Scientist: The target is acyl carrier protein from Lentzea.
Target sequence: MTEPVHDNEAPALTVVVQQLARVLEIPADQLSPEDRLAYLPNVDSLRLLDAITAVENMSRVKLSEDDLVTARTVAQLAALVESAKTADAKRDRS
Starting antibody Fv, heavy then light, each chain numbered straight through from its first residue: VH: EVQLVQSGAELKKPGESLKISCKASGYSLGFLNLVWVRQMPGEGLEWMGSIVSYRDFIRYSLSFEGRVTFSVDKSTTTAYLQWSSLKVSDSAIYYCARMEPPRQNGIALDPWGQGTLVTVSS VL: DIVMTQSPSSLSASVGDRVTITCRASQSIGSRLNWYQQKPGKAPKVLIYAASNLASGIPSRFSGSGSGSHFTLTISSLQPEDFATYYCQENFNLLLFTFGQGTKVEIK

This is the structural model for those sequences.
């Protein structure tokens, strides 16, 4: 295997849903962008942070604590990830 | 068995700095997922903030953000709570408590440290 | 922010009494509610986690119930060692832990 999966090509929403489903042990098709993170089945702060950390590793980004505490929905978390990927791409070109 | 041992009581004057500690032992491998809690004399428990050291995540309560600093030394499994300039109103008992590993239905704070009494008086 | 309100603020009861303490959250928090006991001069100790699960080593006279925004802690037969202050605490939002104001239980 000479090349990893291109994290910047996968939509952040897809990665977020996959990692939430895996960590919370629920089917991915039970997750919607509008779902509030705090109401997800089996969720707690440490499991949610584990999912977020996995998303960060796969997407090669680091999300700030200030941003993370404001994300209320699956879509909002995905938006933070996309924003971070865009910021990292700009720094890499500079 | 995890234990949290806090540093000893402190008697300070207003304006002085202070750093108190919470050392984890009985070992859960880089396991510094904890909270700081204040209890003012005769009052209830007040969450100050949370630390998850494996992700370098710190969340402060709005009441304490900018007023205290949390830090972690991973090599000694020790968390710190620090003031740059103490006030008389900082007189309280300060506890650390571990976030229990994830369970099916949530997180509890267990165990707790024994508390550090901080007295700030002129 | 979620506000946790306990009632009563204090109570007096006799050994053997059934004691009920309530905790109300300002919004639904599912079952993410814990109960703690704190005796004078001691650190708090967890009694109940996730609304209804008895923590290890806690006597079976303690029980918790409720979900959503209303929760109860019950001591089925109060013992002299149960003189303490009891706190509910939520862990609904990411790494945020809010305590109720406490309920002081005094033994007559």
């Amino acid at each position: 295997m000479t090349e990893p999966v291109h994290d910047n090509e996968a939509p952040a929403l897809t990665v977020v849903v996959q990692q939430l489903a895996r960590v919370l042990e629920i089917p991915a098709d039970q997750l919607s962008p509008e779902d509030r993170l705090a109401y997800l089945p089996n969720v707690d702060s440490l499991r949610l942070l584990d999912a977020i950390t996995a998303v960060e590793n796969m997407s090669r980004v680091k999300l700030s604590e200030d941003d993370l505490v404001t994300a209320r929905t699956v879509a909002q978390l995905a938006a933070l990830v996309e924003s971070a990927k865009t910021a990292d791409a700009k720094r890499d070109r500079s | 068995e995890v234990q949290l041992v806090q540093s000893g009581a402190e008697l300070k004057k207003p304006g002085e700095s202070l750093k108190i500690s919470c050392k984890a032992s009985g070992y859960s491998l880089g396991f510094l997922n904890l909270v700081w809690v204040r209890q003012m004399p005769g009052e209830g428990l007040e969450w100050m903030g949370s630390i998850v050291s494996y992700r370098d995540f710190i969340r402060y309560s709005l009441s304490f953000e900018g007023r205290v600093t949390f830090s972690v030394d991973k090599s000694t499994t020790t968390a710190y709570l620090q003031w740059s300039s103490l006030k008389v109103s900082d007189s309280a008992i300060y506890y650390c408590a571990r976030m229990e590993p994830p369970r099916q239905n949530g997180i509890a704070l267990d165990p707790w440290g024994q508390g550090t009494l901080v007295t700030v008086s002129s | 922010d979620i506000v946790m309100t306990q009632s009563p603020s204090s109570l007096s009861a006799s050994v053997g009494d059934r004691v009920t303490i309530t905790c109300r959250a300002s919004q639904s928090i599912g079952s993410r509610l814990n109960w703690y006991q704190q005796k004078p001069g001691k650190a708090p100790k967890v009694l109940i986690y996730a609304a209804s699960n008895l923590a290890s080593g806690i006597p079976s006279r303690f029980s918790g119930s409720g979900s959503g925004s209303h929760f109860t802690l019950t001591i089925s037969s109060l013992q002299p060692e149960d003189f303490a202050t009891y706190y509910c605490q939520e862990n609904f939002n990411l790494l945020l832990f809010t305590f109720g104001q406490g309920t002081k239980v005094e033994i007559k």
Nobody has measured binding here; every structure and every effect we discuss comes from a structure prediction model.

The first mutant is heavy N105G + light F92M. Heavy N105, in CDR-H3, has no lasting contact with the target. Light F92, in CDR-L3, packs against the target's A38 and Y39. What happens?

Colleague: The pair is predicted to improve binding, so both substitutions carry forward into the parent. Light M92 still packs against the target's A38 and Y39, and light R32 now also packs against the target's V43. Heavy G105 lies near the target's N42, V43 and D44 without gripping them. M is a flexible, greasy replacement for F, which probably explains why that packing survives. The two changes arrive together, so neither can take the credit alone.

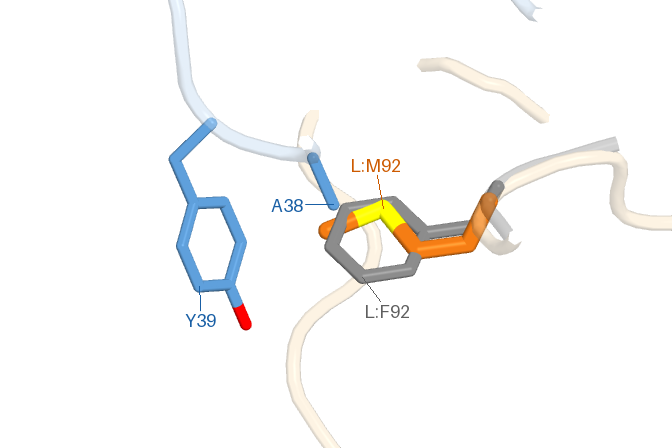
Close-up of light F92M beside the target's A38 and Y39, with the old side chain in gray, the new one in orange and the target's residues in blue. Only one of the repeated predictions is pictured each time, with dashes for its possible hydrogen bonds; the discussion ignores those that don't recur across predictions.

Scientist: Next is a single substitution, heavy P102N, also in CDR-H3. In the parent, P102 packs against the target's D44 and L46. What does N do there?

Colleague: This mutant comes out ahead in the prediction and becomes the parent. Heavy N102 itself touches little, just the edge of the target's D44. The gains are around it: heavy V52 and heavy P101 now pack against the target's L46, and light N91 hydrogen-bonds to the target's S45. A polar, uncharged side chain may simply be more at ease than P beside the acidic D44.

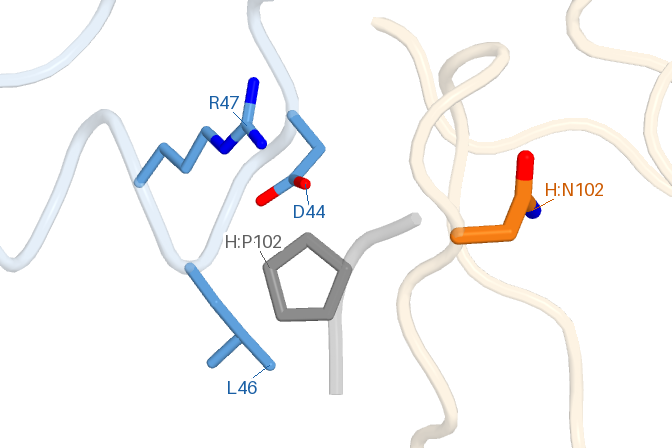
Close-up of heavy P102N with the target's D44, L46 and R47.

Scientist: Now light L95F, in CDR-L3. L95 packs against the target's S45, and its backbone hydrogen-bonds to that same residue. Does a larger aromatic ring change anything?

Colleague: It is predicted to be neutral, so the parent stays as it was. Light F95 keeps both contacts with the target's S45 and reaches further, to L46 and L49, while heavy Y54 begins to pack against L49. Against that, heavy V52 and heavy M99 lose their packing on the target's L46, and light N93 loses its backbone hydrogen bond to S45. The likely reading is a trade: more greasy surface buried in one place, less in another.

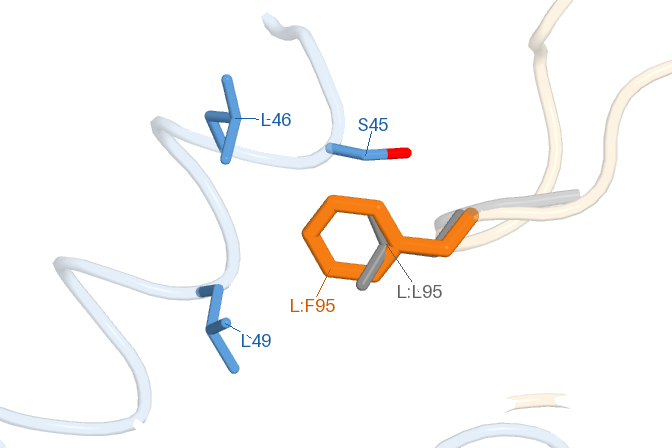
Close-up of light L95F with the target's S45, L46 and L49.

Scientist: Then heavy R55K + heavy G106T. R55, in CDR-H2, is busy: it packs against the target's L49, forms a salt bridge with E56, and its side chain hydrogen-bonds to the backbone of L63, all despite the like charge of K62 nearby. G106, in CDR-H3, sits close to the target's V43 and D44. K keeps the positive charge, so is that enough?

Colleague: Not in this pairing, which is predicted to impair binding severely. The parent is unchanged. Heavy K55 still packs against the target's L49, adds T53 and keeps the salt bridge with E56, but the hydrogen bond to the backbone of L63 is gone. Heavy T106 finds no lasting contact. Charge alone may not replace what R offers, though T106 could equally be to blame.

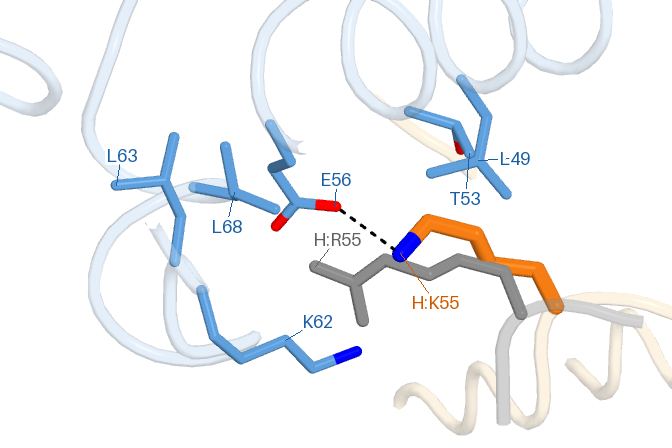
Close-up of heavy R55K with the target's L49, T53, E56, K62, L63 and L68.

Scientist: Heavy Y54T + heavy I107W is the next mutant. Y54, in CDR-H2, hydrogen-bonds to the target's D50. I107, in CDR-H3, packs against the target's D44, S45 and L46. One side chain shrinks and the other grows.

Colleague: Together they are predicted to be strongly deleterious, and neither is kept. The model no longer settles on a trustworthy arrangement, so there are no new contacts to read. A plausible cause is size: T is much smaller than Y, and W is much bulkier than I. The prediction doesn't say which one matters more.

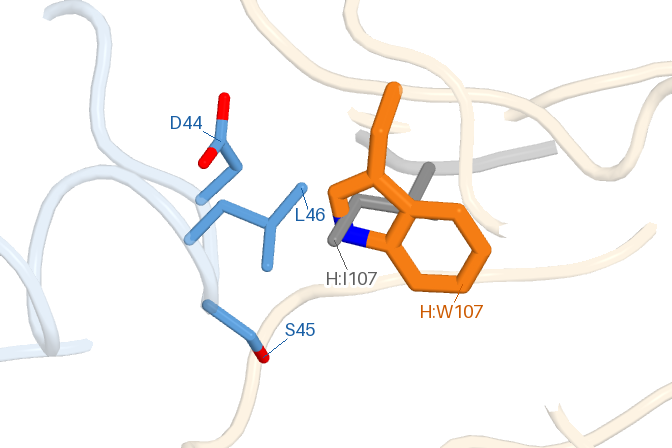
Close-up of heavy I107W with the target's D44, S45 and L46.

Scientist: On the light chain, what about R32Y + M92N? R32, in CDR-L1, uses its side chain to hydrogen-bond to the backbone of the target's A38, and M92 packs against A38 and Y39.

Colleague: This mutant falls far behind in the prediction, and the parent stands. Again the binding pose can't be trusted, so nothing replaces the lost contacts with any certainty. Y removes a positive charge, and N swaps a greasy side chain for a polar one where the target offers A38 and Y39 to pack on. Either could be the cause.

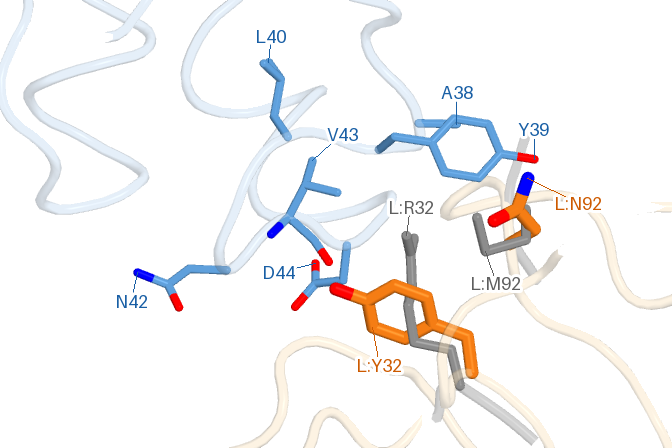
Light R32Y and light M92N laid onto the parent's pose, with the target's A38, Y39, L40, N42, V43 and D44.

Scientist: Heavy D56T comes next, alone. D56, in CDR-H2, only grazes the target's E65. Both are acidic, so does removing one charge matter?

Colleague: The substitution is predicted to be harmless, with no real gain, and it is not carried forward. Heavy T56 grazes the target's E65 just as D56 did, and heavy V52 loses its packing on L46. With so little contact before or after, the side chain at this position probably has a small part to play.

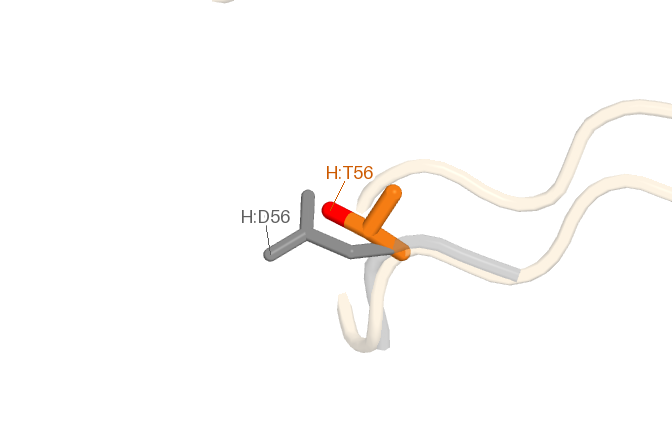
Close-up of heavy D56T, where no target residue is close enough to be drawn.

Scientist: Now three at once: heavy N102K + light Q27I + light S28I. N102 lies at the edge of the target's D44. In CDR-L1, the side chain of Q27 hydrogen-bonds to the target's Y39, and S28 makes a backbone hydrogen bond to the same residue.

Colleague: The trio is predicted to be harmful, and the parent is retained. Heavy K102 ends up near the target's R47, light I27 merely grazes Y39, and light I28 keeps its backbone hydrogen bond. Light N91 also loses its hydrogen bond to S45. One likely contributor is K102, a positive charge beside another, but I27 can't hydrogen-bond through its side chain either, and the trio doesn't separate them.

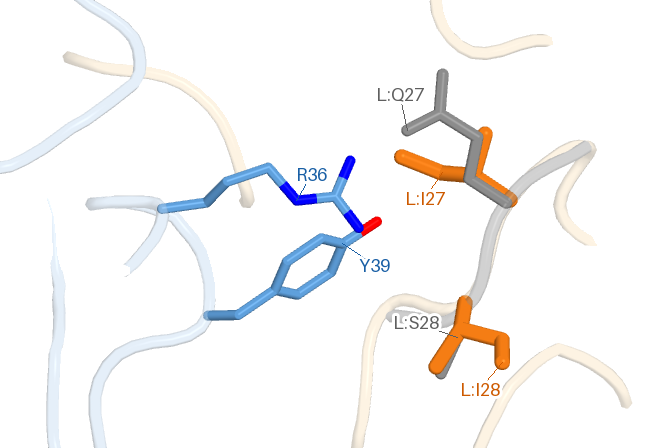
Close-up of light Q27I and light S28I with the target's R36 and Y39.

Scientist: Heavy R55L + heavy R59N + light L95Y returns to two familiar positions. R55 has the contacts we listed with the target's L49, E56 and L63. R59, in CDR-H2, packs against V69, and L95 holds S45.

Colleague: Binding is predicted to be badly impaired, so none of the three is adopted. No reliable pose emerges. L can pack, but it carries no charge to pair with the target's E56, which may be part of the trouble. The share owed to N59 or Y95 is unknown.

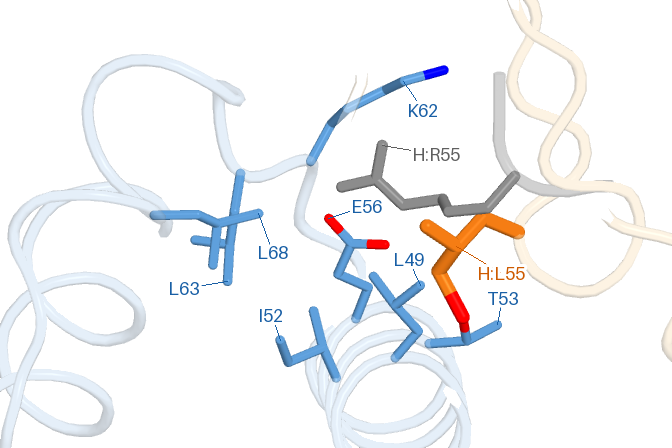
Close-up of heavy R55L with the target's L49, I52, T53, E56, K62, L63 and L68.

Scientist: And heavy R55M + heavy P101E + light R32M? Here P101, in CDR-H3, packs against the target's L46, while the two arginines keep the roles already described.

Colleague: That mutant also trails the parent by a wide margin in the prediction, and the parent holds. The model offers no dependable pose. Both M substitutions discard a positive charge, and E101 puts a negative one where a greasy contact with the target's L46 used to be. Any of these could hurt, and they can't be ranked.

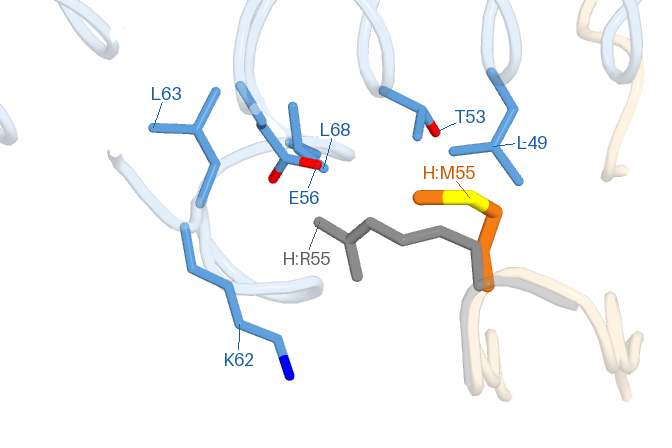
Heavy R55M laid onto the parent's pose, with the target's L49, T53, E56, K62, L63 and L68.

Scientist: Heavy D56T + light G30I + light L95F brings back two substitutions we have seen alone. G30, in CDR-L1, has no lasting contact with the target. D56 grazes E65, and L95 holds S45.

Colleague: The combination is predicted to be beneficial, and all three join the parent. Light I30 packs against the target's Y39, light F95 again packs against S45, L46 and L49, and the side chain of light R32 adds a hydrogen bond to the backbone of L40. Heavy V52 loses L46, and light N93 loses its bond to S45. Since D56T and L95F are each neutral alone, I30's new greasy contact is a natural suspect, but G30I is never tested by itself, so the combination may matter.

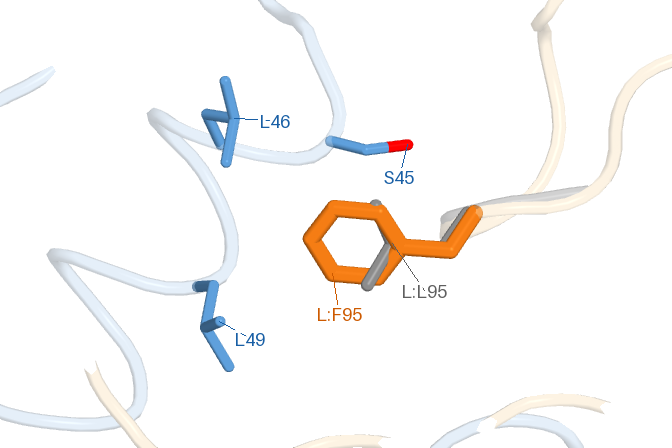
Close-up of light L95F with the target's S45, L46 and L49.

Scientist: With that parent, heavy G105S. G105 lies near the target's N42, V43 and D44. Is there room for a small polar side chain?

Colleague: It is predicted to be deleterious, and G105 stays. Heavy S105 still lies near the target's N42 and V43 but no longer near D44. That is a small difference, and the contacts don't really explain the loss. Tight space for any side chain is a possible reason, no more.

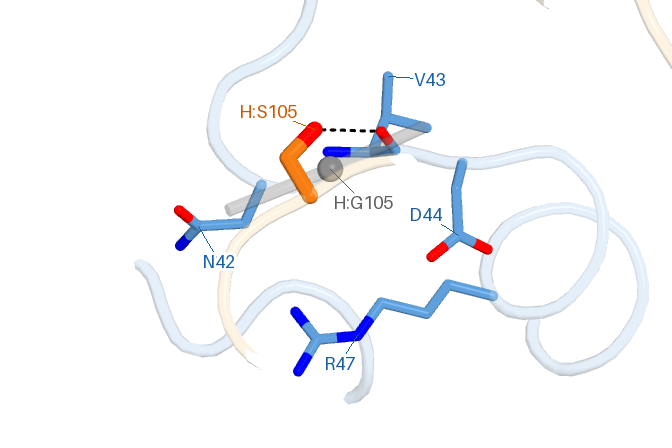
Close-up of heavy G105S with the target's N42, V43, D44 and R47.

Scientist: Then heavy R55E + heavy F57H + light R32L. R55 now also packs against the target's T53 and K62. F57, in CDR-H2, packs against L49, E65 and L68, and R32 bonds to the backbones of A38 and L40.

Colleague: The prediction is strongly unfavorable, and the parent is unchanged. No credible pose remains. E55 reverses the charge that faces the target's E56, so repulsion is a likely factor. H57 is also less greasy than F, and L32 has no charge, so the blame can't be assigned to one change.

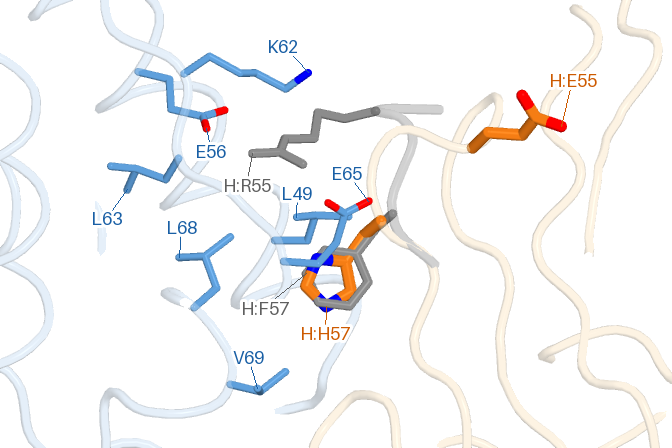
Heavy F57H and heavy R55E laid onto the parent's pose, with the target's L49, E56, K62, L63, E65, L68 and V69.

Scientist: What about light R32N + light F95W? R32 holds the backbones of the target's A38 and L40, and F95 packs against S45, L46 and L49.

Colleague: This one comes out far behind in the prediction, and both old residues stay. The pose is again too uncertain to read. N is shorter than R and uncharged, so it may not reach as R does; W is larger than F and may not fit. The two effects aren't separated.

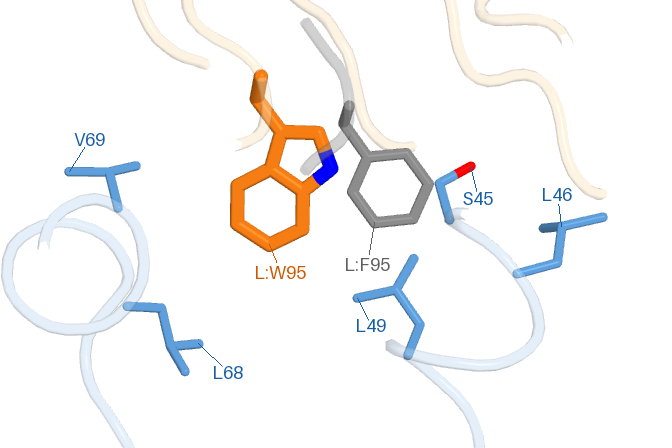
Close-up of light F95W with the target's S45, L46, L49, L68 and V69.

Scientist: Heavy R55W + heavy G105I + heavy I107M touches three positions we know: R55 with its salt bridge to the target's E56, G105 near N42, V43 and D44, and I107 packed on D44, S45 and L46.

Colleague: A large loss is predicted, and the parent remains. There is no firm pose to inspect. W55 is big and aromatic but can't form the salt bridge with the target's E56, a probable handicap. I105 and M107 may add to it.

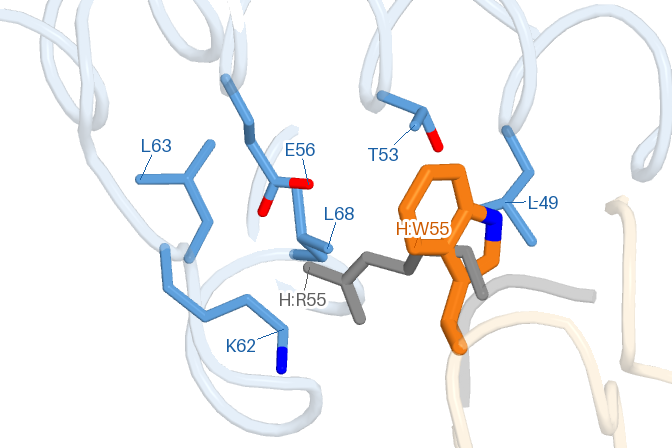
Heavy R55W laid onto the parent's pose, with the target's L49, T53, E56, K62, L63 and L68.

Scientist: And heavy N102E + heavy G105H? N102 grazes the target's D44, and G105 lies near N42, V43 and D44.

Colleague: It is predicted to impair binding, so the parent keeps N102 and G105. Neither new side chain finds a lasting contact. E102 would bring a negative charge towards the target's acidic D44, which may push it away, but H105 could also contribute.

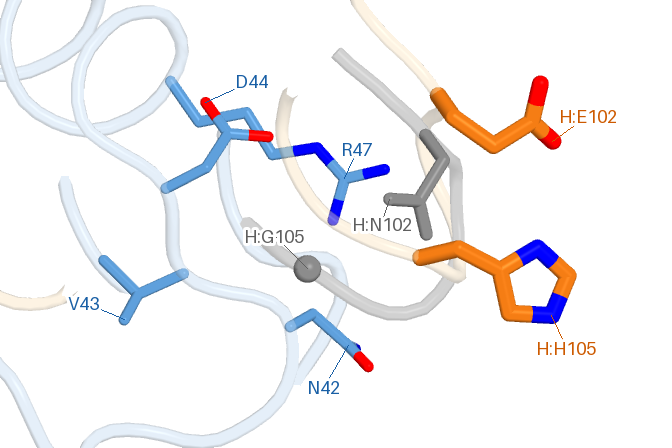
Close-up of heavy G105H and heavy N102E with the target's N42, V43, D44 and R47.

Scientist: Which design finishes on top, then?

Colleague: The one carrying heavy D56T, P102N and N105G with light G30I, F92M and L95F. It is predicted to bind far better than the start.
Final design, heavy then light: VH: EVQLVQSGAELKKPGESLKISCKASGYSLGFLNLVWVRQMPGEGLEWMGSIVSYRTFIRYSLSFEGRVTFSVDKSTTTAYLQWSSLKVSDSAIYYCARMEPNRQGGIALDPWGQGTLVTVSS VL: DIVMTQSPSSLSASVGDRVTITCRASQSIISRLNWYQQKPGKAPKVLIYAASNLASGIPSRFSGSGSGSHFTLTISSLQPEDFATYYCQENMNLFLFTFGQGTKVEIK

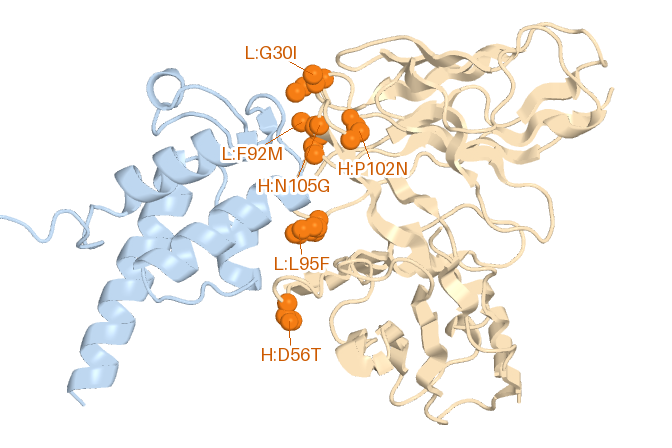
The whole final complex, with the target in pale blue, the binder in pale orange and the side chains that differ from the start as orange spheres.

Scientist: So what does this target want from a binder?

Colleague: The predictions favor a greasy core ringed by well-placed polar contacts. Heavy F57 and I107, with light F95 and L94, cover the target's L46, L49 and L68 region, while light I30 and M92 pack around Y39.

Heavy 55 favors R, which pairs with the target's E56 and also holds the backbone of L63. K, L, M, E and W all appear in mutants predicted to be far worse, though always with other changes. Light 32 looks similar: Y, M, L and N all sit in badly failing combinations.

Heavy 102 favors a small, uncharged polar residue: N improves on P by itself, while K and E appear only in losing combinations. Heavy 105 favors G, since S is predicted to be harmful alone. At light 95, F is harmless alone and part of a winning trio, whereas Y and W appear only in failures. Heavy 56 tolerates T.

The things to avoid are losing the positive charge at heavy 55 or light 32, placing a charge at heavy 102, and adding a side chain at heavy 105. Except for S105, those warnings rest on combined substitutions, so they are leanings rather than rules.